The starting design is an antibody Fv that sits against a helical face of its target, a RelE/ParE family type II toxin from Actinomycetes.

Target: MTYRWSQLDEARTELREAASFLEDEREGWGDRFIDAVEAAIASIVESPHTWALHRGKARTPPVHTRSVAGFRYDIKYLVHGEEVVIIAYAHERRRPEYWARRVTS

Starting design: VH: QVQLQESGPGLVAPSQSLSITCTVSGFSLTTYRINWVRQPPGKGLEWLGMIYRSGSTDYNSALKSRLSISKDNSKSQVFLKMNSLHTDDTARYYCARRDYLTLDYWGQGTTVTVSS VL: DIVLTQSPASLSASVGETVTITCRASGNIFDFLAWYQQKQGKSPQLLVYYADELADGVPSRFSGSGSGTQYSLKINSLQPDDFGSYYCQHSLVPTTFGGGTKLEIK

Folding the sequences together gives this model.
Amino acid sequence: MTYRWSQLDEARTELREAASFLEDEREGWGDRFIDAVEAAIASIVESPHTWALHRGKARTPPVHTRSVAGFRYDIKYLVHGEEVVIIAYAHERRRPEYWARRVTS
Amino acid sequence: QVQLQESGPGLVAPSQSLSITCTVSGFSLTTYRINWVRQPPGKGLEWLGMIYRSGSTDYNSALKSRLSISKDNSKSQVFLKMNSLHTDDTARYYCARRDYLTLDYWGQGTTVTVSS
Amino acid sequence: DIVLTQSPASLSASVGETVTITCRASGNIFDFLAWYQQKQGKSPQLLVYYADELADGVPSRFSGSGSGTQYSLKINSLQPDDFGSYYCQHSLVPTTFGGGTKLEIK
């Protein structure tokens, strides 16, 4: 049973920016990154509670993390009802929990 | 001012090869990627391939075995070669500048007719 | 490779009407979709990129929307200069175009 999913506007912007940055680093990496993101999202919506919780302050609902294979990015997401909500495509070197203000409601 | 102009043979026989030159001005081929797109008469747009700033290439998978794209940065020229022509290859051929996600400037196109 | 299916293939509309053209992708393209306008005998021109961003100089009566596999181009208050063909494009590599929509003014 596959969950519906959506992404916050801030996450959508991060996805475009990450793809652009990676393409500038090496031609073709933007495309491969989006392929890896697609695969990661597929695994999330298939079993959204399986993946690790983000290490940090406890939250309700909890925030999960799923790595983007082959890239230094993690998907931060939560489950609201029957929907997976992607809150960030976070580079591993970003300030921890820089996305926290996106989930205060 | 950004310009692209295609120059090709006009009429080519089946089974022969097609060569088209795209000459660009107003920007450098070391800065921008160039895409090739064709349009058969009365039909839609078909992406053929792209040459990157580095000279590496990506191609339409259905046409890959017959296509070759190359460039000469110093002459501001990009070259499209297509082998083993069929009458289905009759089309208007465009080169276009790629600015990451967009094809922002296009040449006027050159018509190639493949006929006996 | 992503296949884009545009609909309708053609439509007729009057000046002042609002029309919507749709583009369906064979897989999720994450908003990496552009729209082009091609007037008869001319080269294509960019209208929209990243699903909903207007290119420079494009009138605000054009708008793009959608997500996932379903995308739309809306043209409010049609002008005589708007007729021609419209193409969606998956803007990542390998790039593909939709089959086109011919917009004819009644």

Residues are numbered sequentially along each chain, not by an antibody scheme. The heavy chain meets the target's Ser20, Glu23 and loop residue Glu27. The light chain covers the target's Arg12, Arg16 and Asp31, along with a largely nonpolar patch around Trp5 and Ile34. All structures, and all gains, losses and ties, are computed rather than measured.

## Candidate 1

Light-chain Tyr50 to Phe brings a predicted loss in complex formation. Phe still lies against the target's Arg12 and Arg16 and keeps its own backbone hydrogen bond to Arg12. It lacks the hydroxyl that bonds to the Arg12 backbone, which probably explains the loss.

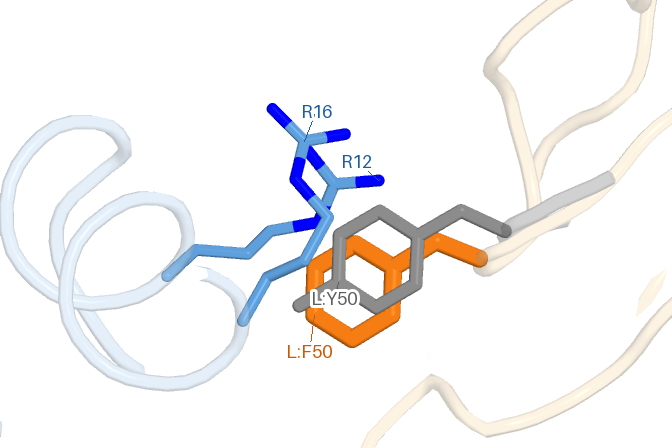
Light-chain Tyr50 (old, gray) to Phe (new, orange), with the target's Arg12 and Arg16 in blue. These views use one predicted model apiece and draw its polar contacts as dashes; the description keeps to bonds found in a majority of the models.

## Candidate 2

Given heavy-chain Tyr52 to Ile, the binder is expected to bind worse. Tyr rests against the target's Glu27, whereas the shorter Ile only grazes Asp24 and Glu27. Heavy-chain Ser54 also loses its hydrogen bond to Glu27.

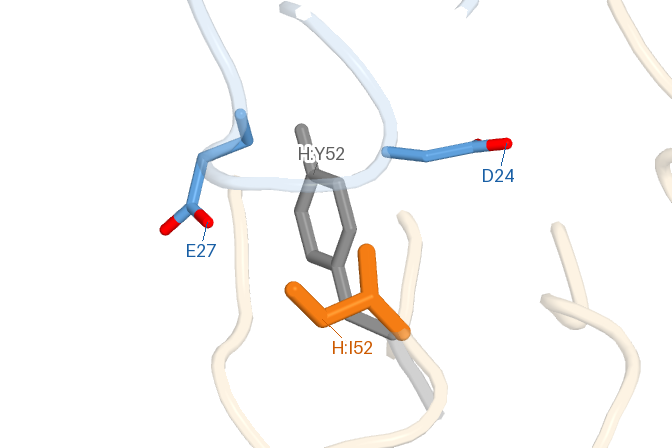
Heavy-chain Tyr52 to Ile near the target's Asp24 and Glu27, with the old binder overlaid on the new pose.

## Candidate 3

Light-chain Ala55 to Glu is predicted to be unfavorable for binding. Neither residue touches the target consistently, so the contacts do not explain the result.

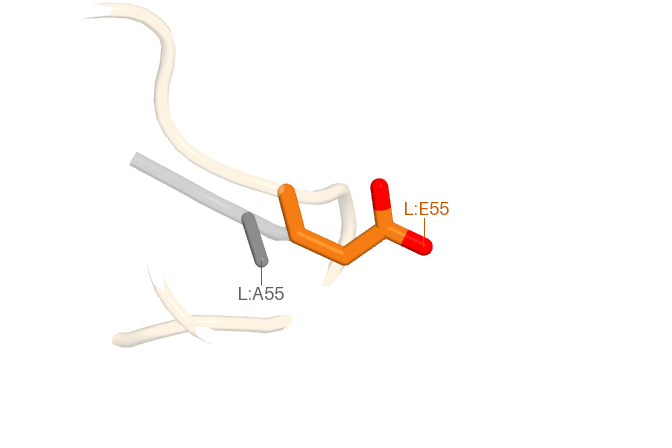
Light-chain Ala55 to Glu, with no target residue close enough to draw.

## Candidate 4

The modelled interaction suffers greatly with light-chain Leu92 to Asp. Leu lies against the target's Ile34, but the Asp variant cannot be placed reliably. Repulsion from the target's nearby Asp31, Asp35 and Glu38 is a plausible cause.

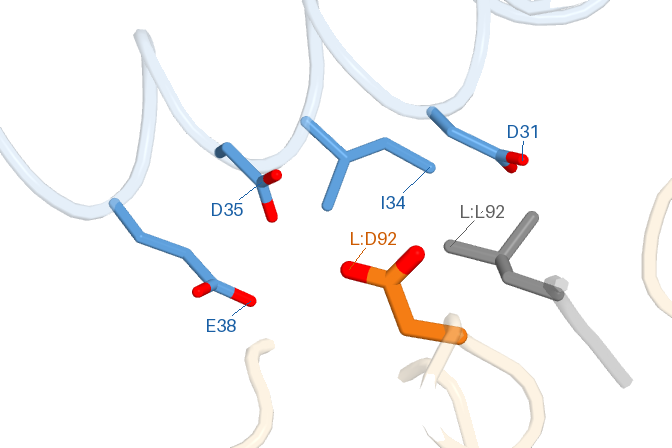
Light-chain Leu92 to Asp, with the target's Asp31, Ile34, Asp35 and Glu38.

## Candidate 5

Heavy-chain Tyr100 to Phe brings a large predicted gain in complex formation. Tyr contacts the target's Ser20 and hydrogen-bonds to its backbone. Phe gives up that bond but nestles against Ala19, Ser20, Glu23 and Gly30, suggesting that the ring seats better without a hydroxyl. Heavy-chain Arg53 gains packing against the target's Glu27, while Ser54 loses its bond there. This candidate becomes the running best.

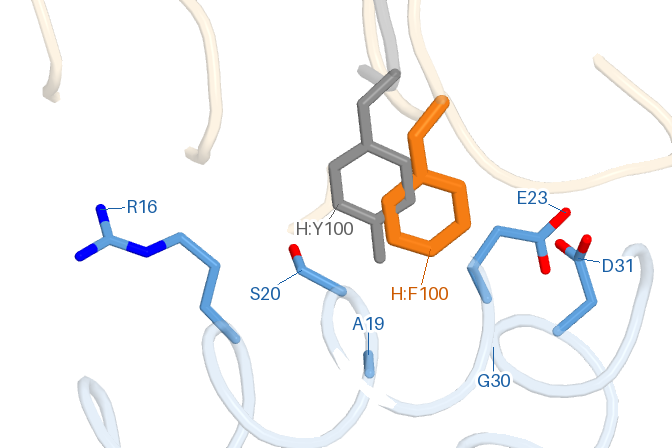
Heavy-chain Tyr100 to Phe, with target residues including Ala19, Ser20, Glu23 and Gly30.

## Candidate 6

With heavy-chain Phe100 to Ser, predicted binding is far worse. A hydrogen bond to the target's Ser20 replaces the ring's broad packing, and heavy-chain Arg53 loses its hold on Glu27. New contacts elsewhere apparently cannot compensate.

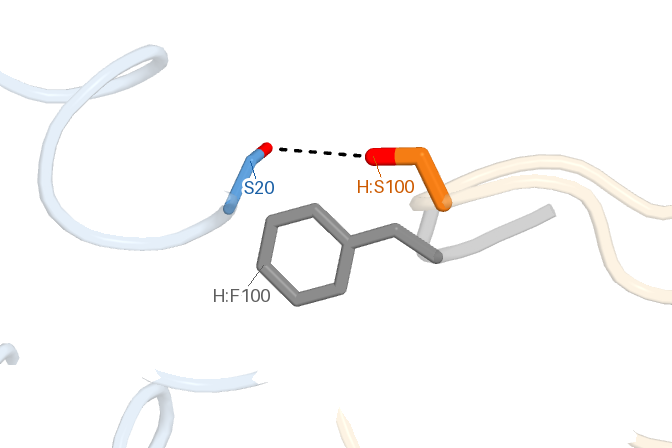
Heavy-chain Phe100 to Ser beside the target's Ser20, with the old binder overlaid on the new pose.

## Candidate 7

Light-chain Glu53 to Gln is computed to be strongly unfavorable for binding. Glu forms a salt bridge with the target's Arg16, while Gln hardly reaches it and the binder shifts position. The side chains are similar in size, so the charge appears to be what matters.

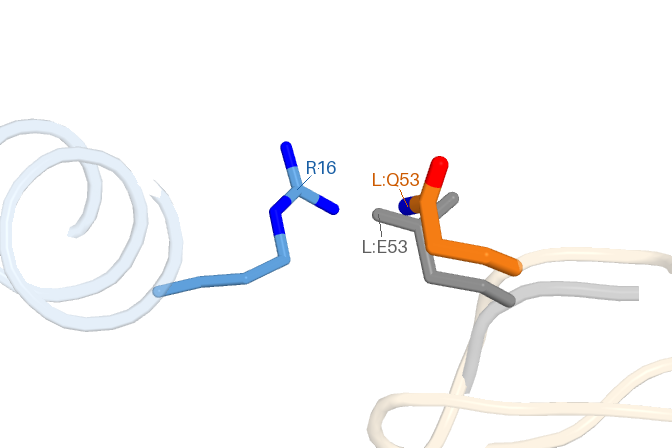
Light-chain Glu53 to Gln, with the target's Arg16.

## Candidate 8

The modelled interaction is essentially unaffected by light-chain Val93 to Lys. Both residues bond to the target's Asp31 through their own backbone, which may explain the tolerance, and Lys adds no salt bridge. The running best keeps Val.

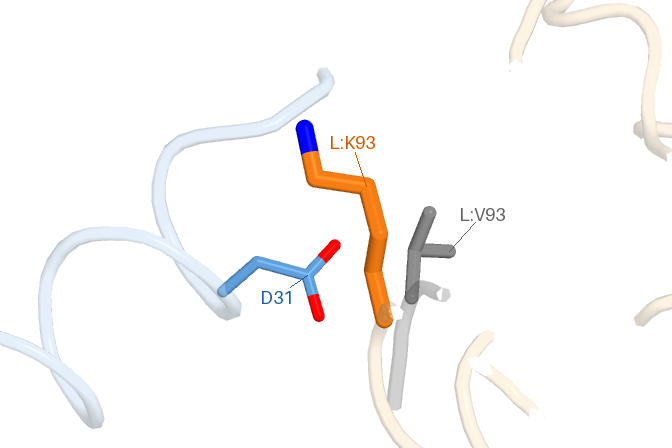
Light-chain Val93 to Lys, with the target's Asp31.

## Candidate 9

Heavy-chain Arg33 to Gly causes a large predicted loss in complex formation. The salt bridge to the target's Glu23 disappears, and Gly makes no lasting contact. This acidic area probably needs a long, positive partner.

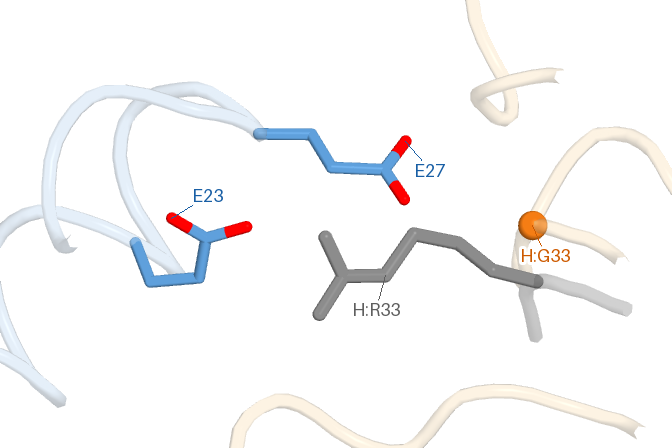
Heavy-chain Arg33 to Gly, with the target's Glu23 and Glu27.

## Candidate 10

Given light-chain Leu92 to Arg, the binder is expected to bind better. Leu rests against the target's Asp31 and Ile34. Arg keeps the Ile34 contact, forms salt bridges with Asp31, Asp35 and Glu38, and hydrogen-bonds to the Asp31 backbone. Its hydrocarbon stem and positive tip seem to suit a nonpolar spot bordered by acids.

Heavy-chain Arg33 also gains a salt bridge to the target's Glu27, while light-chain Phe30 loses contact with Leu15 and light-chain Val93 with Asp31. Arg92 joins heavy-chain Phe100 in the running best.

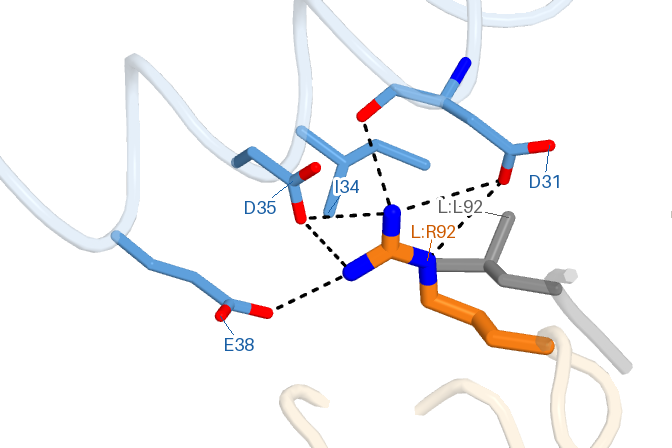
Light-chain Leu92 to Arg, with the target's Asp31, Ile34, Asp35 and Glu38.

## Candidate 11

Heavy-chain Arg53 to Val is predicted to be unfavorable for binding. Val preserves both the backbone hydrogen bond and the packing with the target's Glu27, so local contacts explain little. Light-chain Arg92 loses its bonds to the target's Asp31, which may contribute.

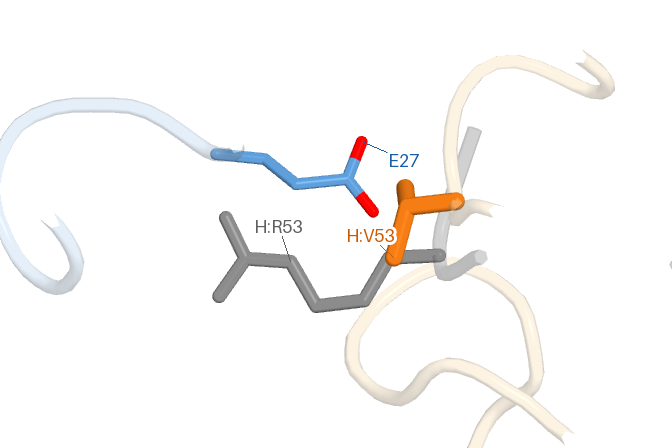
Heavy-chain Arg53 to Val, with the target's Glu27.

## Candidate 12

The modelled interaction suffers greatly with heavy-chain Phe100 to Gln. Gln touches the target's Ser20 and hydrogen-bonds to Asp24, but leaves Ala19, Glu23 and Gly30. Heavy-chain Arg33 also loses its salt bridge to Glu27. As with Tyr and Ser here, a hydrogen bond seems a poor substitute for well-seated nonpolar packing.

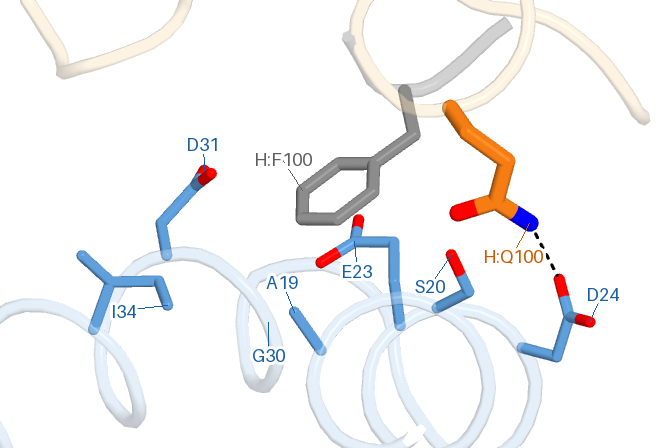
Heavy-chain Phe100 to Gln, with target residues including Ala19, Ser20, Glu23, Asp24 and Gly30.

## Candidate 13

Light-chain Tyr50 to Trp brings a predicted loss in complex formation. Trp lies against the target's Arg16 and Ala19 and bonds to Arg16 through its backbone, but gives up Tyr's packing and hydrogen bonds with Arg12. Both Phe and Trp lose the bond to the Arg12 backbone, suggesting that an aromatic ring alone is insufficient.

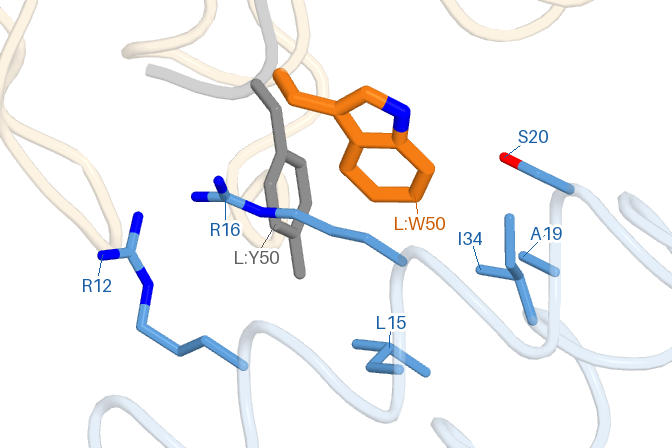
Light-chain Tyr50 to Trp, with target residues including Arg12, Arg16 and Ala19.

## Candidate 14

With heavy-chain Arg33 to Gln, predicted binding is worse. Salt bridges to the target's Glu23 and Glu27 become neutral hydrogen bonds, and light-chain Arg92 loses its bonds to Asp31. Keeping polar contact may explain why the drop is smaller than with Gly.

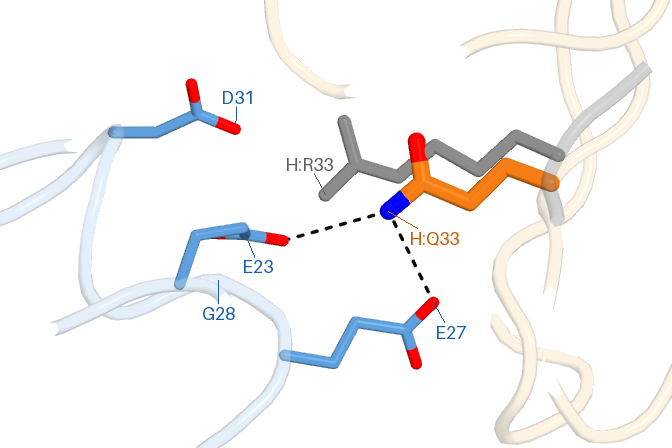
Heavy-chain Arg33 to Gln, with the target's Glu23, Glu27, Gly28 and Asp31.

## Candidate 15

Light-chain Arg92 to Tyr is computed to be strongly unfavorable for binding. Tyr still covers the target's Ile34 and hydrogen-bonds to Glu38, but the salt bridges to Asp31, Asp35 and Glu38 are gone. Together with the Leu and Asp results, this points to positive charge as Arg's advantage.

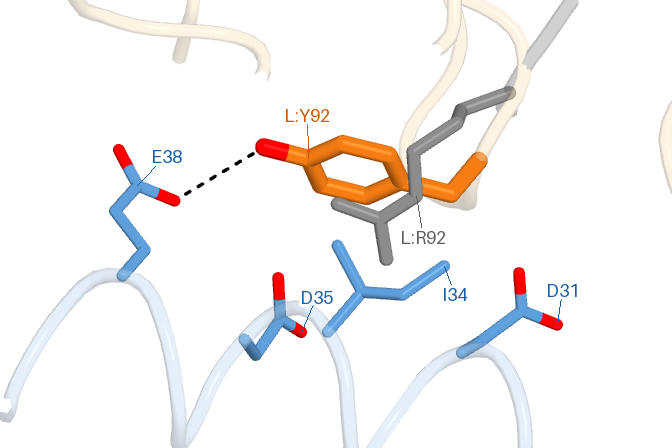
Light-chain Arg92 to Tyr, with the target's Asp31, Ile34, Asp35 and Glu38.

## Candidate 16

The modelled interaction suffers with light-chain Ala51 to Leu. Ala only brushes the target's Arg12, while Leu presses against it. No contact is lost to explain the result, although the extra bulk may crowd an arginine already held by light-chain Asp31, Tyr50 and Asp52.

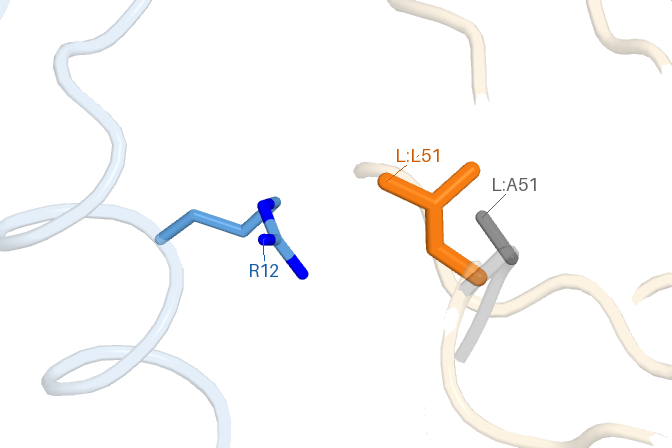
Light-chain Ala51 to Leu, with the target's Arg12.

## Candidate 17

Light-chain Phe30 to Leu brings a predicted gain in complex formation. Phe contacts the target's Trp5, Glu38 and Ile41. Leu keeps Trp5 and Glu38 but exchanges Ile41 for Val37, and light-chain Asn28 comes to rest against Trp5. The smaller nonpolar side chain may fit this patch more comfortably. The edit is carried forward.

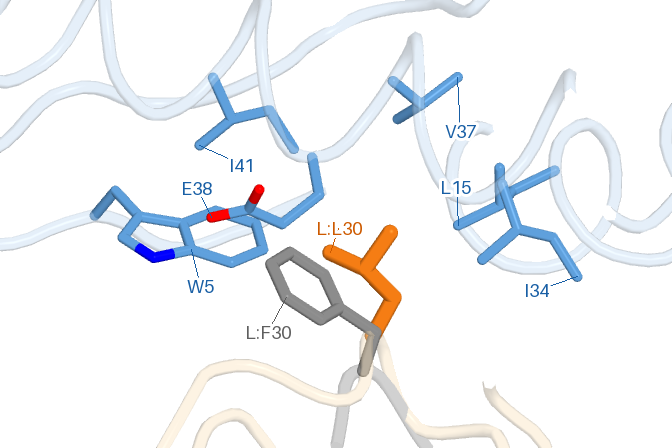
Light-chain Phe30 to Leu, with target residues including Trp5, Val37, Glu38 and Ile41.

## What the predictions favor

The overall best is candidate 17, which combines heavy-chain Tyr100 to Phe with light-chain Leu92 to Arg and Phe30 to Leu. It is predicted to bind far better than the starting design, and its interface is modelled with confidence.

Final design: VH: QVQLQESGPGLVAPSQSLSITCTVSGFSLTTYRINWVRQPPGKGLEWLGMIYRSGSTDYNSALKSRLSISKDNSKSQVFLKMNSLHTDDTARYYCARRDFLTLDYWGQGTTVTVSS VL: DIVLTQSPASLSASVGETVTITCRASGNILDFLAWYQQKQGKSPQLLVYYADELADGVPSRFSGSGSGTQYSLKINSLQPDDFGSYYCQHSRVPTTFGGGTKLEIK

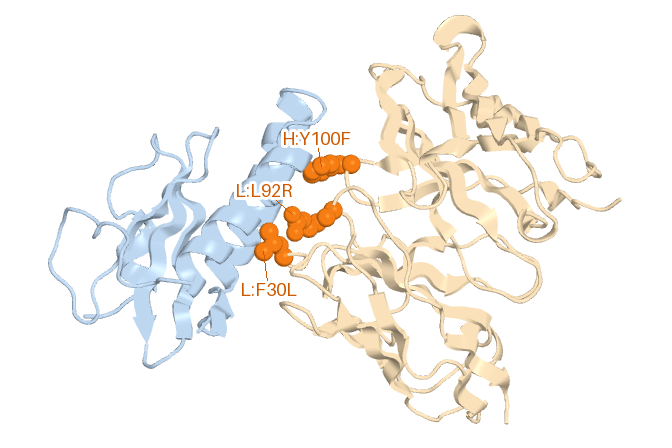
The whole final complex, with the target in pale blue, the binder in pale orange and the side chains that differ from the start as orange spheres.

The predictions favor matching charge across the interface. The target's acidic side calls for Arg at heavy-chain 33, facing Glu23, Glu27 and Asp31, and at light-chain 92, lying over Ile34 toward Asp35 and Glu38. Heavy-chain Tyr52 and Arg53 are preferred beside Glu27. The target's basic side calls for light-chain Glu53 at Arg16 and the Tyr50 hydroxyl at the Arg12 backbone. Light-chain Asp31 and Asp52 also pair with Arg12, but are untested.

Nonpolar positions depend on fit: Phe at heavy-chain 100 against the target's Ala19, Ser20, Glu23 and Gly30, and Leu at light-chain 30 against Trp5 and Val37. Light-chain 93 accepts Val or Lys. The predictions advise against polar groups at heavy-chain 100, trading salt bridges for neutral contacts, added bulk at light-chain 50 or 51, and acidic residues at light-chain 55 or, especially, 92.